Student: The target is a Xanthomonas protein with a lysozyme inhibitor LprI-like N-terminal domain. Its site is largely helical, mixing charged and nonpolar patches.

Target sequence: MRYILLILTLLGCPALQAAPRCFNPATTAESNACWNDEVGLSQDRLTDYLTAARERAMTVLNVPAEAFDNAQAAWTRYKDLQCGNVRKQWGNATVGPAKAASCIVDLNDQRSHDLWKHYLTYVDRTPSIRPEPALRSGK

Starting antibody Fv: VH: QVQLVQSGAEVKKPGASVKVSCKAFGYTFTDHSIHWVRQAPGQGLEWVGWINLFFGFTRYAQKFQGRVTMTRDTSISTAYMELSRLRSDDTAVYYCARQGPGHLISFDSWGQGTMVTVSS VL: DIQMTQSPSSVSASVGDRVTIACQASQYVGRALNWYQQRPGKAPQLLIYAAIELQSGVPSRFSGSGSGTDFTLTINSLQPEDFATYYCQQDYKQPFTFGGGTKLEIK

The predicted pose of the binder on its target:
């Protein structure tokens, strides 16, 4: 009885399941607030992978800090321009911020994965320094 | 060259709101995020929150969630922080700070600070 | 939240001395650690970013070291203008928290 109720509660309880992934909000305002939070979370994860990748680049892989930082700055500029273009597609539509946010999250996730692949893995079967980061497929 | 100029000191009563401005000079305003940091008299530094000036996304420290709103007007290169339902422990100098270039989140340029005094 | 603990809270030293200030994070922050100087009545100024990188225009007598959770700011050959309060700040995870500060007083 308790386990069956706890299992159903875990599946239906917002506190124990992942928050909605911004796909079923009651209003556009709720959708935009959810995507604002997802942008922040994707940036937090990207920072974790950047910190680890930068350390390994400098200390093991013979990539100087300046070269690493320049590549990341160029990528950041690309993200801003690409997601700025996505934002422009929607003009004054109230969902426009959510569309830009989705673009940013996708690019942040892909960048985290690329950093993992290039800096945080080994050519042999040694376990990677960080887990392979999930991509938000199906967005 | 790079300069952040903040609005003047404010005296407020408990329960009121305050809106502090931060005008940027000497760089492309939307290329750098703005952070807000406060310092109570004789105390250390406390991060309040952040705004992405290109897209307008924000994130606030949990203790300010629901009381703080950060906005910008890109046409006049100005960021704003509004703090509502003020109480005496909100008395502090409020700084705006520019996030450094690229992905690094160091504060490489600071406004002069705005004293907000909350007293009955 | 990541708590940043600085020690000592204050230090008295003479011109020419070598001073070290410690900063400890409550959890791993890698090299996502910055150091600021705040002179009385002034806004903070960035000294060190990414734990060890000297900001442009900062004298070479300042240096940073550490990674992970334990960090040190070192001032070699203390000068009179170095009288200030020093803060560490992590930029690993929001909220970007500061240490409590270390007040450096000239003896």
């Amino acid at each position: 009885m308790r386990y069956i109720l706890l299992i159903l509660t875990l599946l239906g309880c917002p506190a124990l399941q992942a928050a909605p992934r911004c796909f079923n909000p009651a209003t556009t305002a709720e959708s935009n607030a959810c995507w604002n939070d997802e942008v922040g979370l994707s940036q937090d994860r990207l920072t974790d992978y950047l910190t680890a990748a930068r350390e390994r680049a400098m200390t093991v892989l013979n990539v100087p800090a300046e070269a690493f930082d320049n590549a990341q700055a160029a990528w950041t500029r690309y993200k801003d321009l690409q997601c700025g273009n996505v934002r422009k597609q929607w003009g004054n539509a109230t969902v426009g911020p959510a569309k830009a946010a989705s673009c940013i999250v996708d690019l942040n996730d892909q960048r985290s994965h690329d950093l993992w692949k290039h800096y945080l893995t080994y050519v042999d079967r040694t376990p990677s320094i960080r887990p392979e980061p999930a991509l938000r497929s199906g967005k | 060259q790079v300069q952040l100029v903040q609005s003047g000191a404010e005296v407020k009563k408990p329960g009121a709101s305050v809106k502090v401005s931060c005008k940027a000079f000497g760089y492309t305003f939307t290329d750098h995020s703005i952070h807000w940091v406060r310092q109570a008299p004789g105390q250390g530094l406390e991060w309040v929150g952040w705004i992405n000036l290109f897209f307008g996304f924000t994130r606030y420290a949990q203790k300010f969630q629901g009381r703080v709103t950060m906005t910008r007007d890109t046409s006049i290169s100005t960021a704003y922080m509004e703090l509502s339902r003020l109480r005496s422990d909100d008395t502090a100098v409020y700084y705006c700070a520019r996030q450094g270039p690229g992905h690094l989140i160091s504060f490489d340029s600071w406004g002069q600070g705005t004293m907000v005094t909350v007293s009955s | 939240d990541i708590q940043m603990t600085q020690s000592p809270s204050s230090v008295s030293a003479s011109v020419g001395d070598r001073v070290t200030i410690a900063c400890q994070a409550s959890q791993y922050v890698g090299r996502a650690l910055n150091w600021y100087q705040q002179r009385p009545g002034k806004a903070p100024q960035l000294l060190i970013y990414a734990a060890i990188e000297l900001q442009s225009g900062v004298p070479s007598r300042f240096s940073g070291s550490g990674s992970g959770t334990d960090f040190t700011l070192t001032i070699n050959s203390l000068q009179p203008e170095d009288f200030a309060t020093y803060y560490c700040q992590q930029d690993y995870k929001q909220p970007f928290t500061f240490g409590g500060g270390t007040k450096l007083e000239i003896k």

Tutor: Every structure and binding effect here is inferred by computation, not measured. Numbering is sequential along each chain. Antibody residues carry VH or VL; the rest are the target's. Each mutant is built on the best design so far, the baseline, and compared with it.

Student: VH H103, in CDR-H3, rests against target L50, D69 and Q72. How would VH H103A change engagement?

Tutor: It greatly weakens predicted engagement, leaving no reliable pose. This baseline may depend on the packing that the histidine ring supplies.

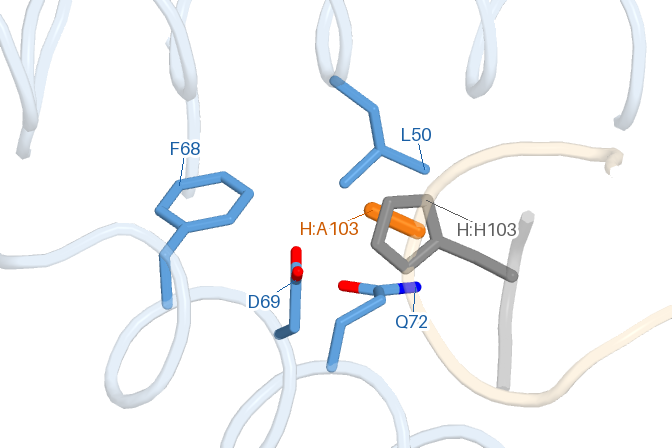
VH H103A beside target L50, F68, D69 and Q72, with the old side chain gray, the new one orange and target residues blue. Throughout, dashed lines are the polar contacts of just the one model drawn; the discussion ignores those that don't recur across predictions.

Student: VH L53, in CDR-H2, has no consistent target contact. Does VH L53P outperform the baseline?

Tutor: No, it is predicted to underperform badly, and its placement is uncertain. Contacts don't explain this; proline may distort the loop that carries neighboring contact residues.

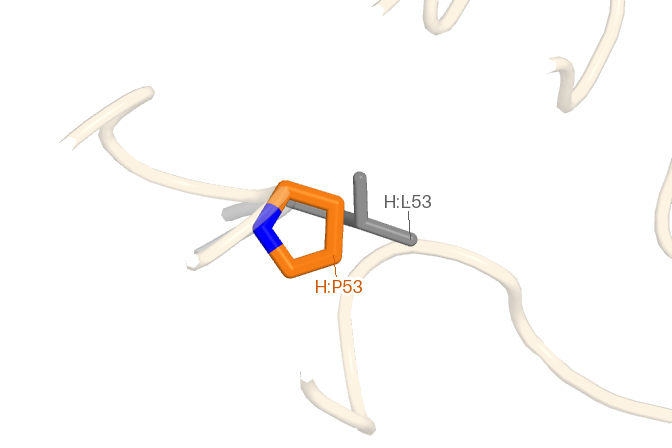
VH L53P, with no target residue near enough to draw.

Student: What's the outcome of pairing VH H103A with VL E53Q? VL E53, in CDR-L2, grazes target R54 and A65.

Tutor: A large reduction in predicted binding, with no dependable pose. VH H103A does that alone, so the glutamine's effect is unclear.

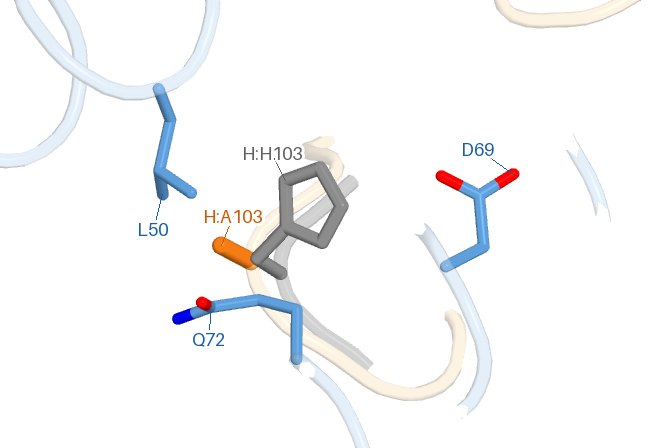
VH H103A beside target L50, D69 and Q72.

Student: VH F57, in CDR-H2, lies against target N36, A101 and I104, while VH L104, in CDR-H3, brushes D69. What follows from VH F57N with VH L104K?

Tutor: Decline, and the predicted drop is steep. No convincing complex forms in the model. Both mutations trade hydrophobic side chains for polar ones, and either could be responsible.

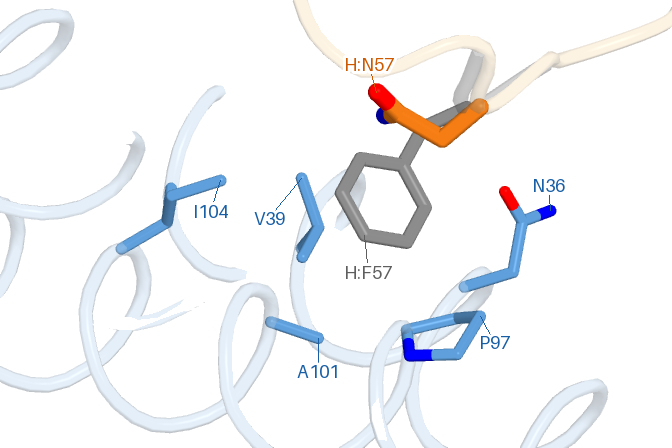
VH F57N, overlaid on the baseline's pose, near target N36, V39, P97, A101 and I104.

Student: VL Y28, in CDR-L1, only skims target R130. Is binding enhanced by VL Y28R?

Tutor: No, predicted binding is sharply diminished, and the pose is unresolved. Placing one arginine near another may cause repulsion.

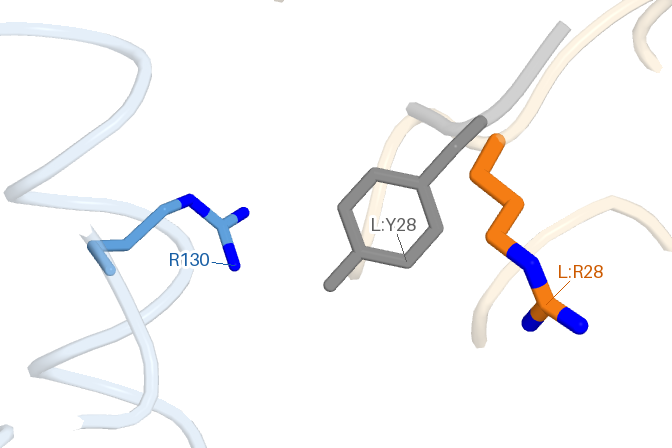
VL Y28R beside target R130.

Student: VL Q94, in CDR-L3, lightly touches target D44. How would VL Q94E change engagement alongside VH H103S, which removes the ring from target L50, D69 and Q72?

Tutor: The pair greatly weakens modelled engagement, with no trustworthy pose. Lost ring packing or repulsion between glutamate and D44 could each contribute.

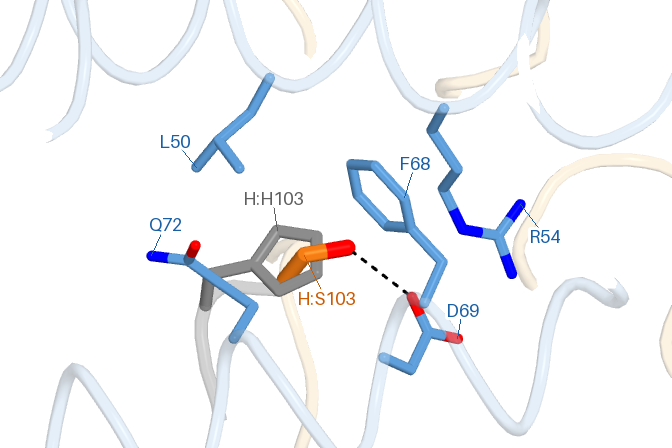
VH H103S near target L50, R54, F68, D69 and Q72.

Student: VH F55, in CDR-H2, nestles against target D80, C83, G84, A100 and I104. Does VH F55N outperform the baseline?

Tutor: No, it is expected to bind far worse and cannot be placed reliably. A small polar amide probably cannot cover this mostly nonpolar patch as a phenyl ring does.

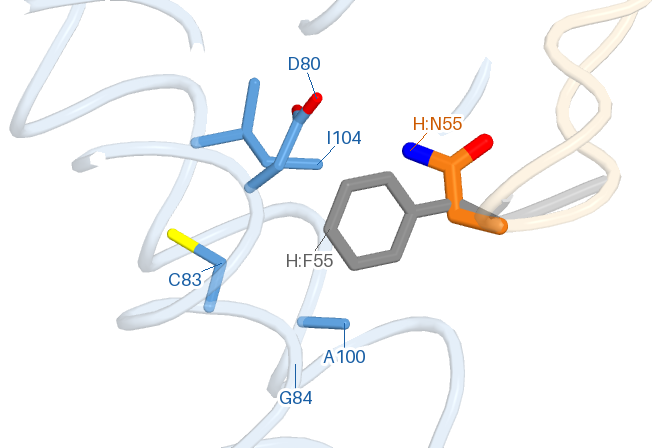
VH F55N, overlaid on the baseline's pose, near target D80, C83, G84, A100 and I104.

Student: VL Y92, in CDR-L3, hydrogen-bonds to target D48 and leans on D48 and T51. What's the outcome of VL Y92T?

Tutor: A large predicted reduction, without a settled pose. Threonine keeps a hydroxyl but probably lacks the reach to replace tyrosine's contacts.

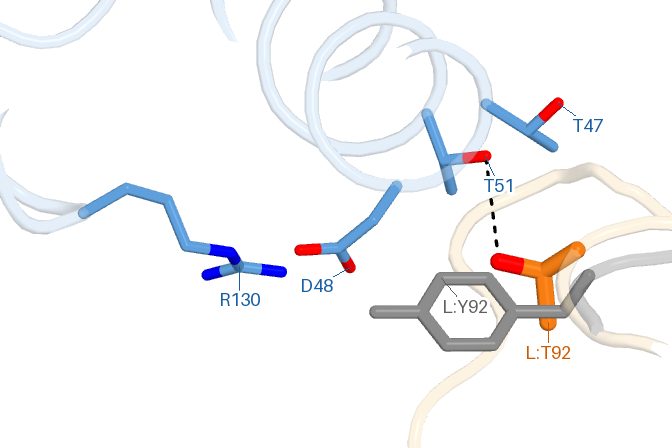
VL Y92T near target T47, D48, T51 and R130.

Student: VH F57H puts a different ring where phenylalanine meets target N36, A101 and I104. The consequence?

Tutor: Decline, predicted to be severe. The binding arrangement is uncertain, but this patch seems to need hydrophobicity that the smaller, more polar histidine lacks.

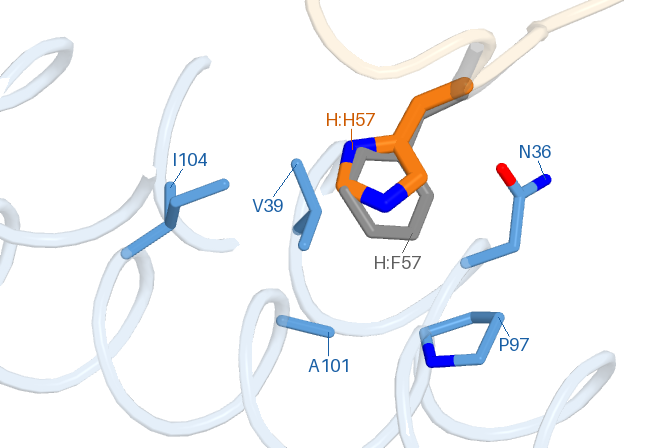
VH F57H, overlaid on the baseline's pose, near target N36, V39, P97, A101 and I104.

Student: VH R59, in CDR-H2, touches target G40, hydrogen-bonds to its backbone and forms a salt bridge with D44. Is binding enhanced by VH R59F with VH F57N?

Tutor: No, it is greatly diminished in the prediction, and no clear pose emerges. Phenylalanine cannot supply arginine's polar bonds, though losing the VH F57 ring might suffice.

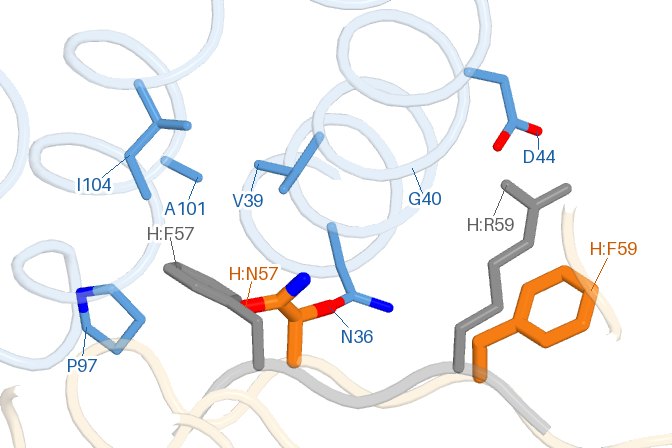
VH F57N and VH R59F near target N36, V39, G40, D44, P97, A101 and I104.

Student: VH F54, in CDR-H2, contacts target D80 and G84. VL R31, in CDR-L1, lies against E55 in a salt bridge. How would VH F54K with VL R31G change engagement?

Tutor: The pair strengthens predicted engagement and joins the baseline. VH K54 rests on D80, while VL G31 just brushes T51. VL Y28 and framework residue VL S67 gain hydrogen bonds to E55, although VH D31 loses its salt bridge to R77 and VH F55 its contact with D80. Lysine may suit the acidic D80, and glycine may clear room around E55, but neither can be credited alone.

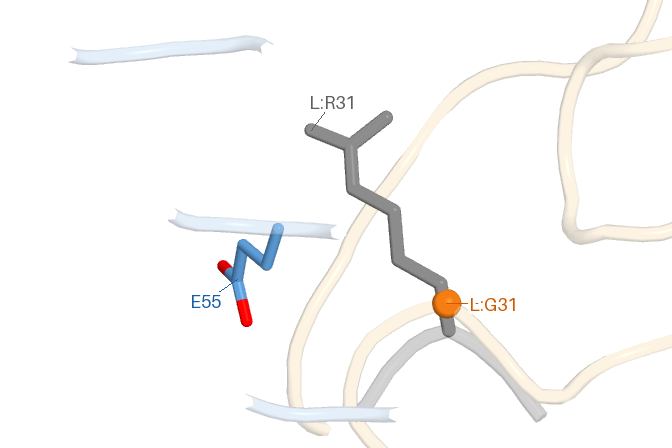
VL R31G beside target E55.

Student: VH F57 now covers target V39 as well as N36, A101 and I104. VL V29, in CDR-L1, grazes T51. Does VH F57N with VL V29T outperform this baseline?

Tutor: No, its computed binding is far poorer, with no credible pose. Losing the phenyl ring is the likely cause, though the threonine's effect isn't isolated.

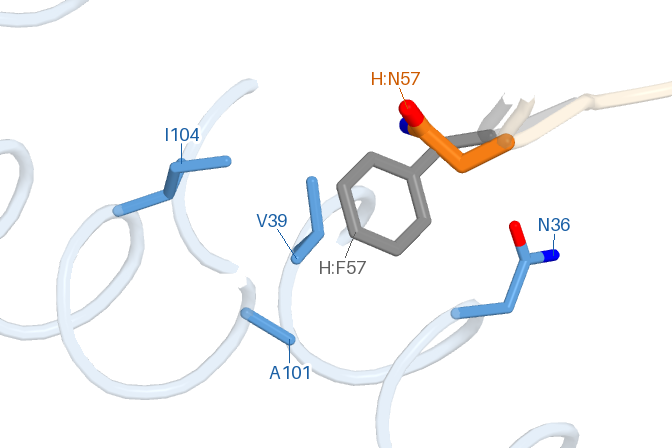
VH F57N, overlaid on the baseline's pose, near target N36, V39, A101 and I104.

Student: VH T58, in CDR-H2, hydrogen-bonds through its backbone to target N36, and VH R59 still bonds to G40 and D44. What's the outcome of VH T58A with VH R59P?

Tutor: A reduction in predicted binding. VH A58 keeps the backbone bond, but VH P59 merely rests on G40. VH F55 exchanges contact with A100 for D80, VH F57 loses N36, and VH H103 loses D69. New hydrogen bonds, from VL Y28 to R130 and VL Q94 to the G40 backbone, apparently cannot compensate. Losing arginine's polar bonds is a plausible cause.

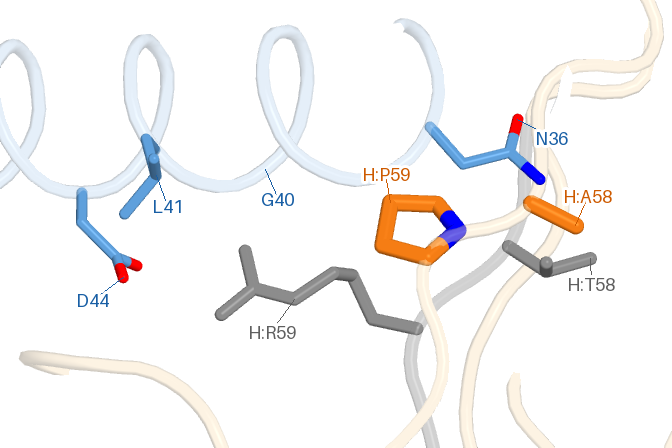
VH T58A and VH R59P near target N36, G40, L41 and D44.

Student: In this baseline, VH H103 contacts target L50, F68, D69 and Q72. What does VH H103A do here?

Tutor: Improvement, by prediction, so it is carried forward. VH A103 retains only the Q72 contact, so contacts don't explain the gain. The same mutation fares far worse in the starting design; perhaps VH F54K and VL R31G seat the antibody so that the ring becomes dispensable.

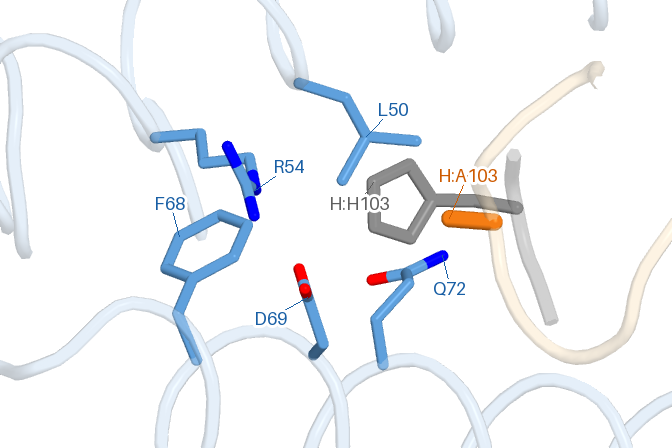
VH H103A near target L50, R54, F68, D69 and Q72.

Student: VL D91, in CDR-L3, hardly reaches target T47. Is binding enhanced by VL D91T?

Tutor: Yes, predicted binding is enhanced, making this the baseline. VL T91 still only grazes T47, but VH L104 now settles against target L50 and T51. The benefit may be indirect, with removal of a charge helping CDR-H3 pack.

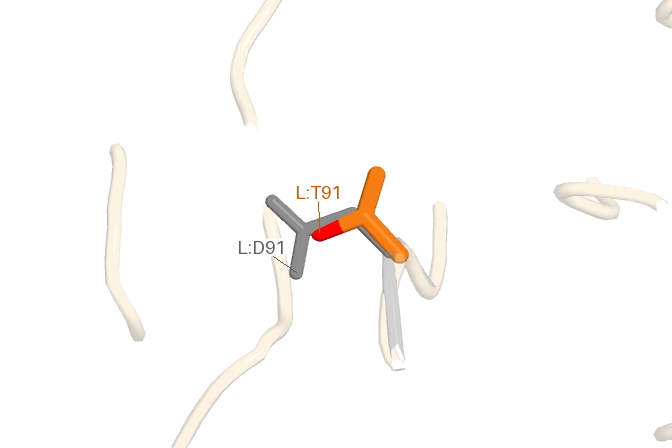
VL D91T, with no target residue near enough to draw.

Student: VH D31, in CDR-H1, again has its salt bridge to target R77 in this baseline. How would VH D31Y change engagement?

Tutor: It leaves predicted engagement about the same, so the baseline stays. VH Y31 lies against R77 and hydrogen-bonds to it, which may offset the lost charge pairing.

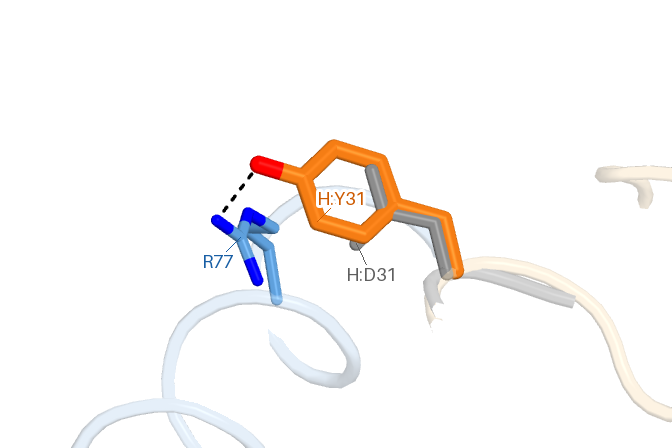
VH D31Y beside target R77.

Student: VH A103 now contacts target F68, D69 and Q72, with a backbone hydrogen bond to D69. VH T58 keeps its bond to N36. Does VH T58K with VH A103I outperform the baseline?

Tutor: No, it is predicted to underperform. VH K58 preserves the N36 bond. VH I103 adds contacts with L50 and A73 but loses the D69 bond. VL Y28 gains T51, while VH L104 loses L50, and VH K54 and VH F55 both lose D80. Isoleucine may crowd its neighbors, though the lysine could also contribute.

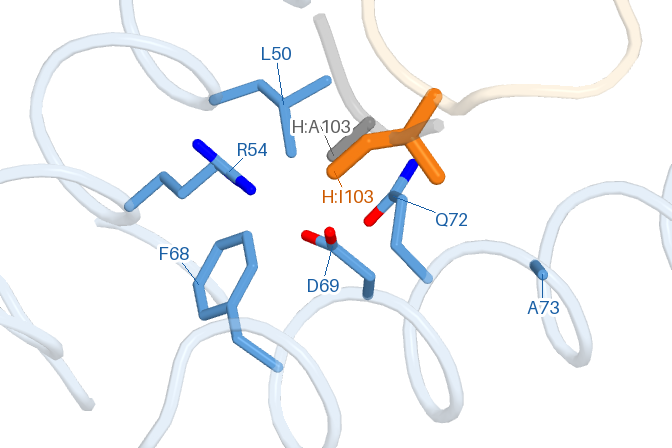
VH A103I near target L50, R54, F68, D69, Q72 and A73.

Student: Which design is best overall?

Tutor: The one carrying VH F54K, VH H103A, VL R31G and VL D91T. It is predicted to bind far better than the start, with a confidently modelled interface.

Its sequence: VH: QVQLVQSGAEVKKPGASVKVSCKAFGYTFTDHSIHWVRQAPGQGLEWVGWINLKFGFTRYAQKFQGRVTMTRDTSISTAYMELSRLRSDDTAVYYCARQGPGALISFDSWGQGTMVTVSS VL: DIQMTQSPSSVSASVGDRVTIACQASQYVGGALNWYQQRPGKAPQLLIYAAIELQSGVPSRFSGSGSGTDFTLTINSLQPEDFATYYCQQTYKQPFTFGGGTKLEIK

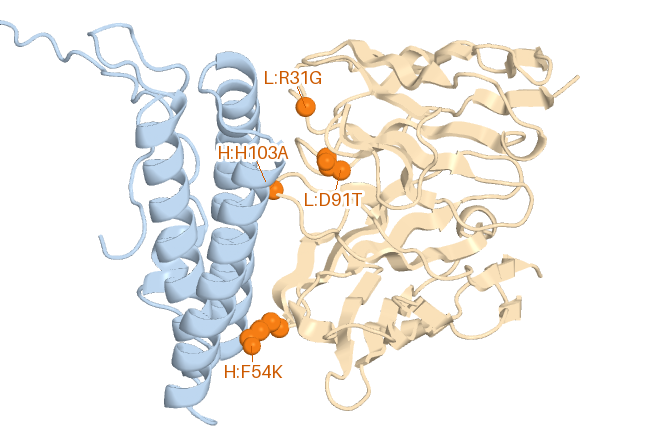
The final complex, with the target pale blue, the binder pale orange and side chains that differ from the start as orange spheres.

Student: What does this target want from a binder?

Tutor: The predictions favor hydrophobic rings at VH F55 and VH F57, covering the patch around target I104. They also favor long side chains that bond to its acids: VH R59 to D44 and VL Y92 to D48. VH K54, near D80, and tiny VL G31 are favored as a pair. With those present, a small alanine suits VH position 103, and neutral VL T91 appears to help VH L104 pack. Either aspartate or tyrosine serves at VH position 31.

The predictions argue against polar replacements for VH F55 or VH F57, shortening VL Y92, proline in CDR-H2, and arginine facing target R130. Extra contacts need not improve predicted binding, and a mutation's value can reverse when the rest of the antibody changes.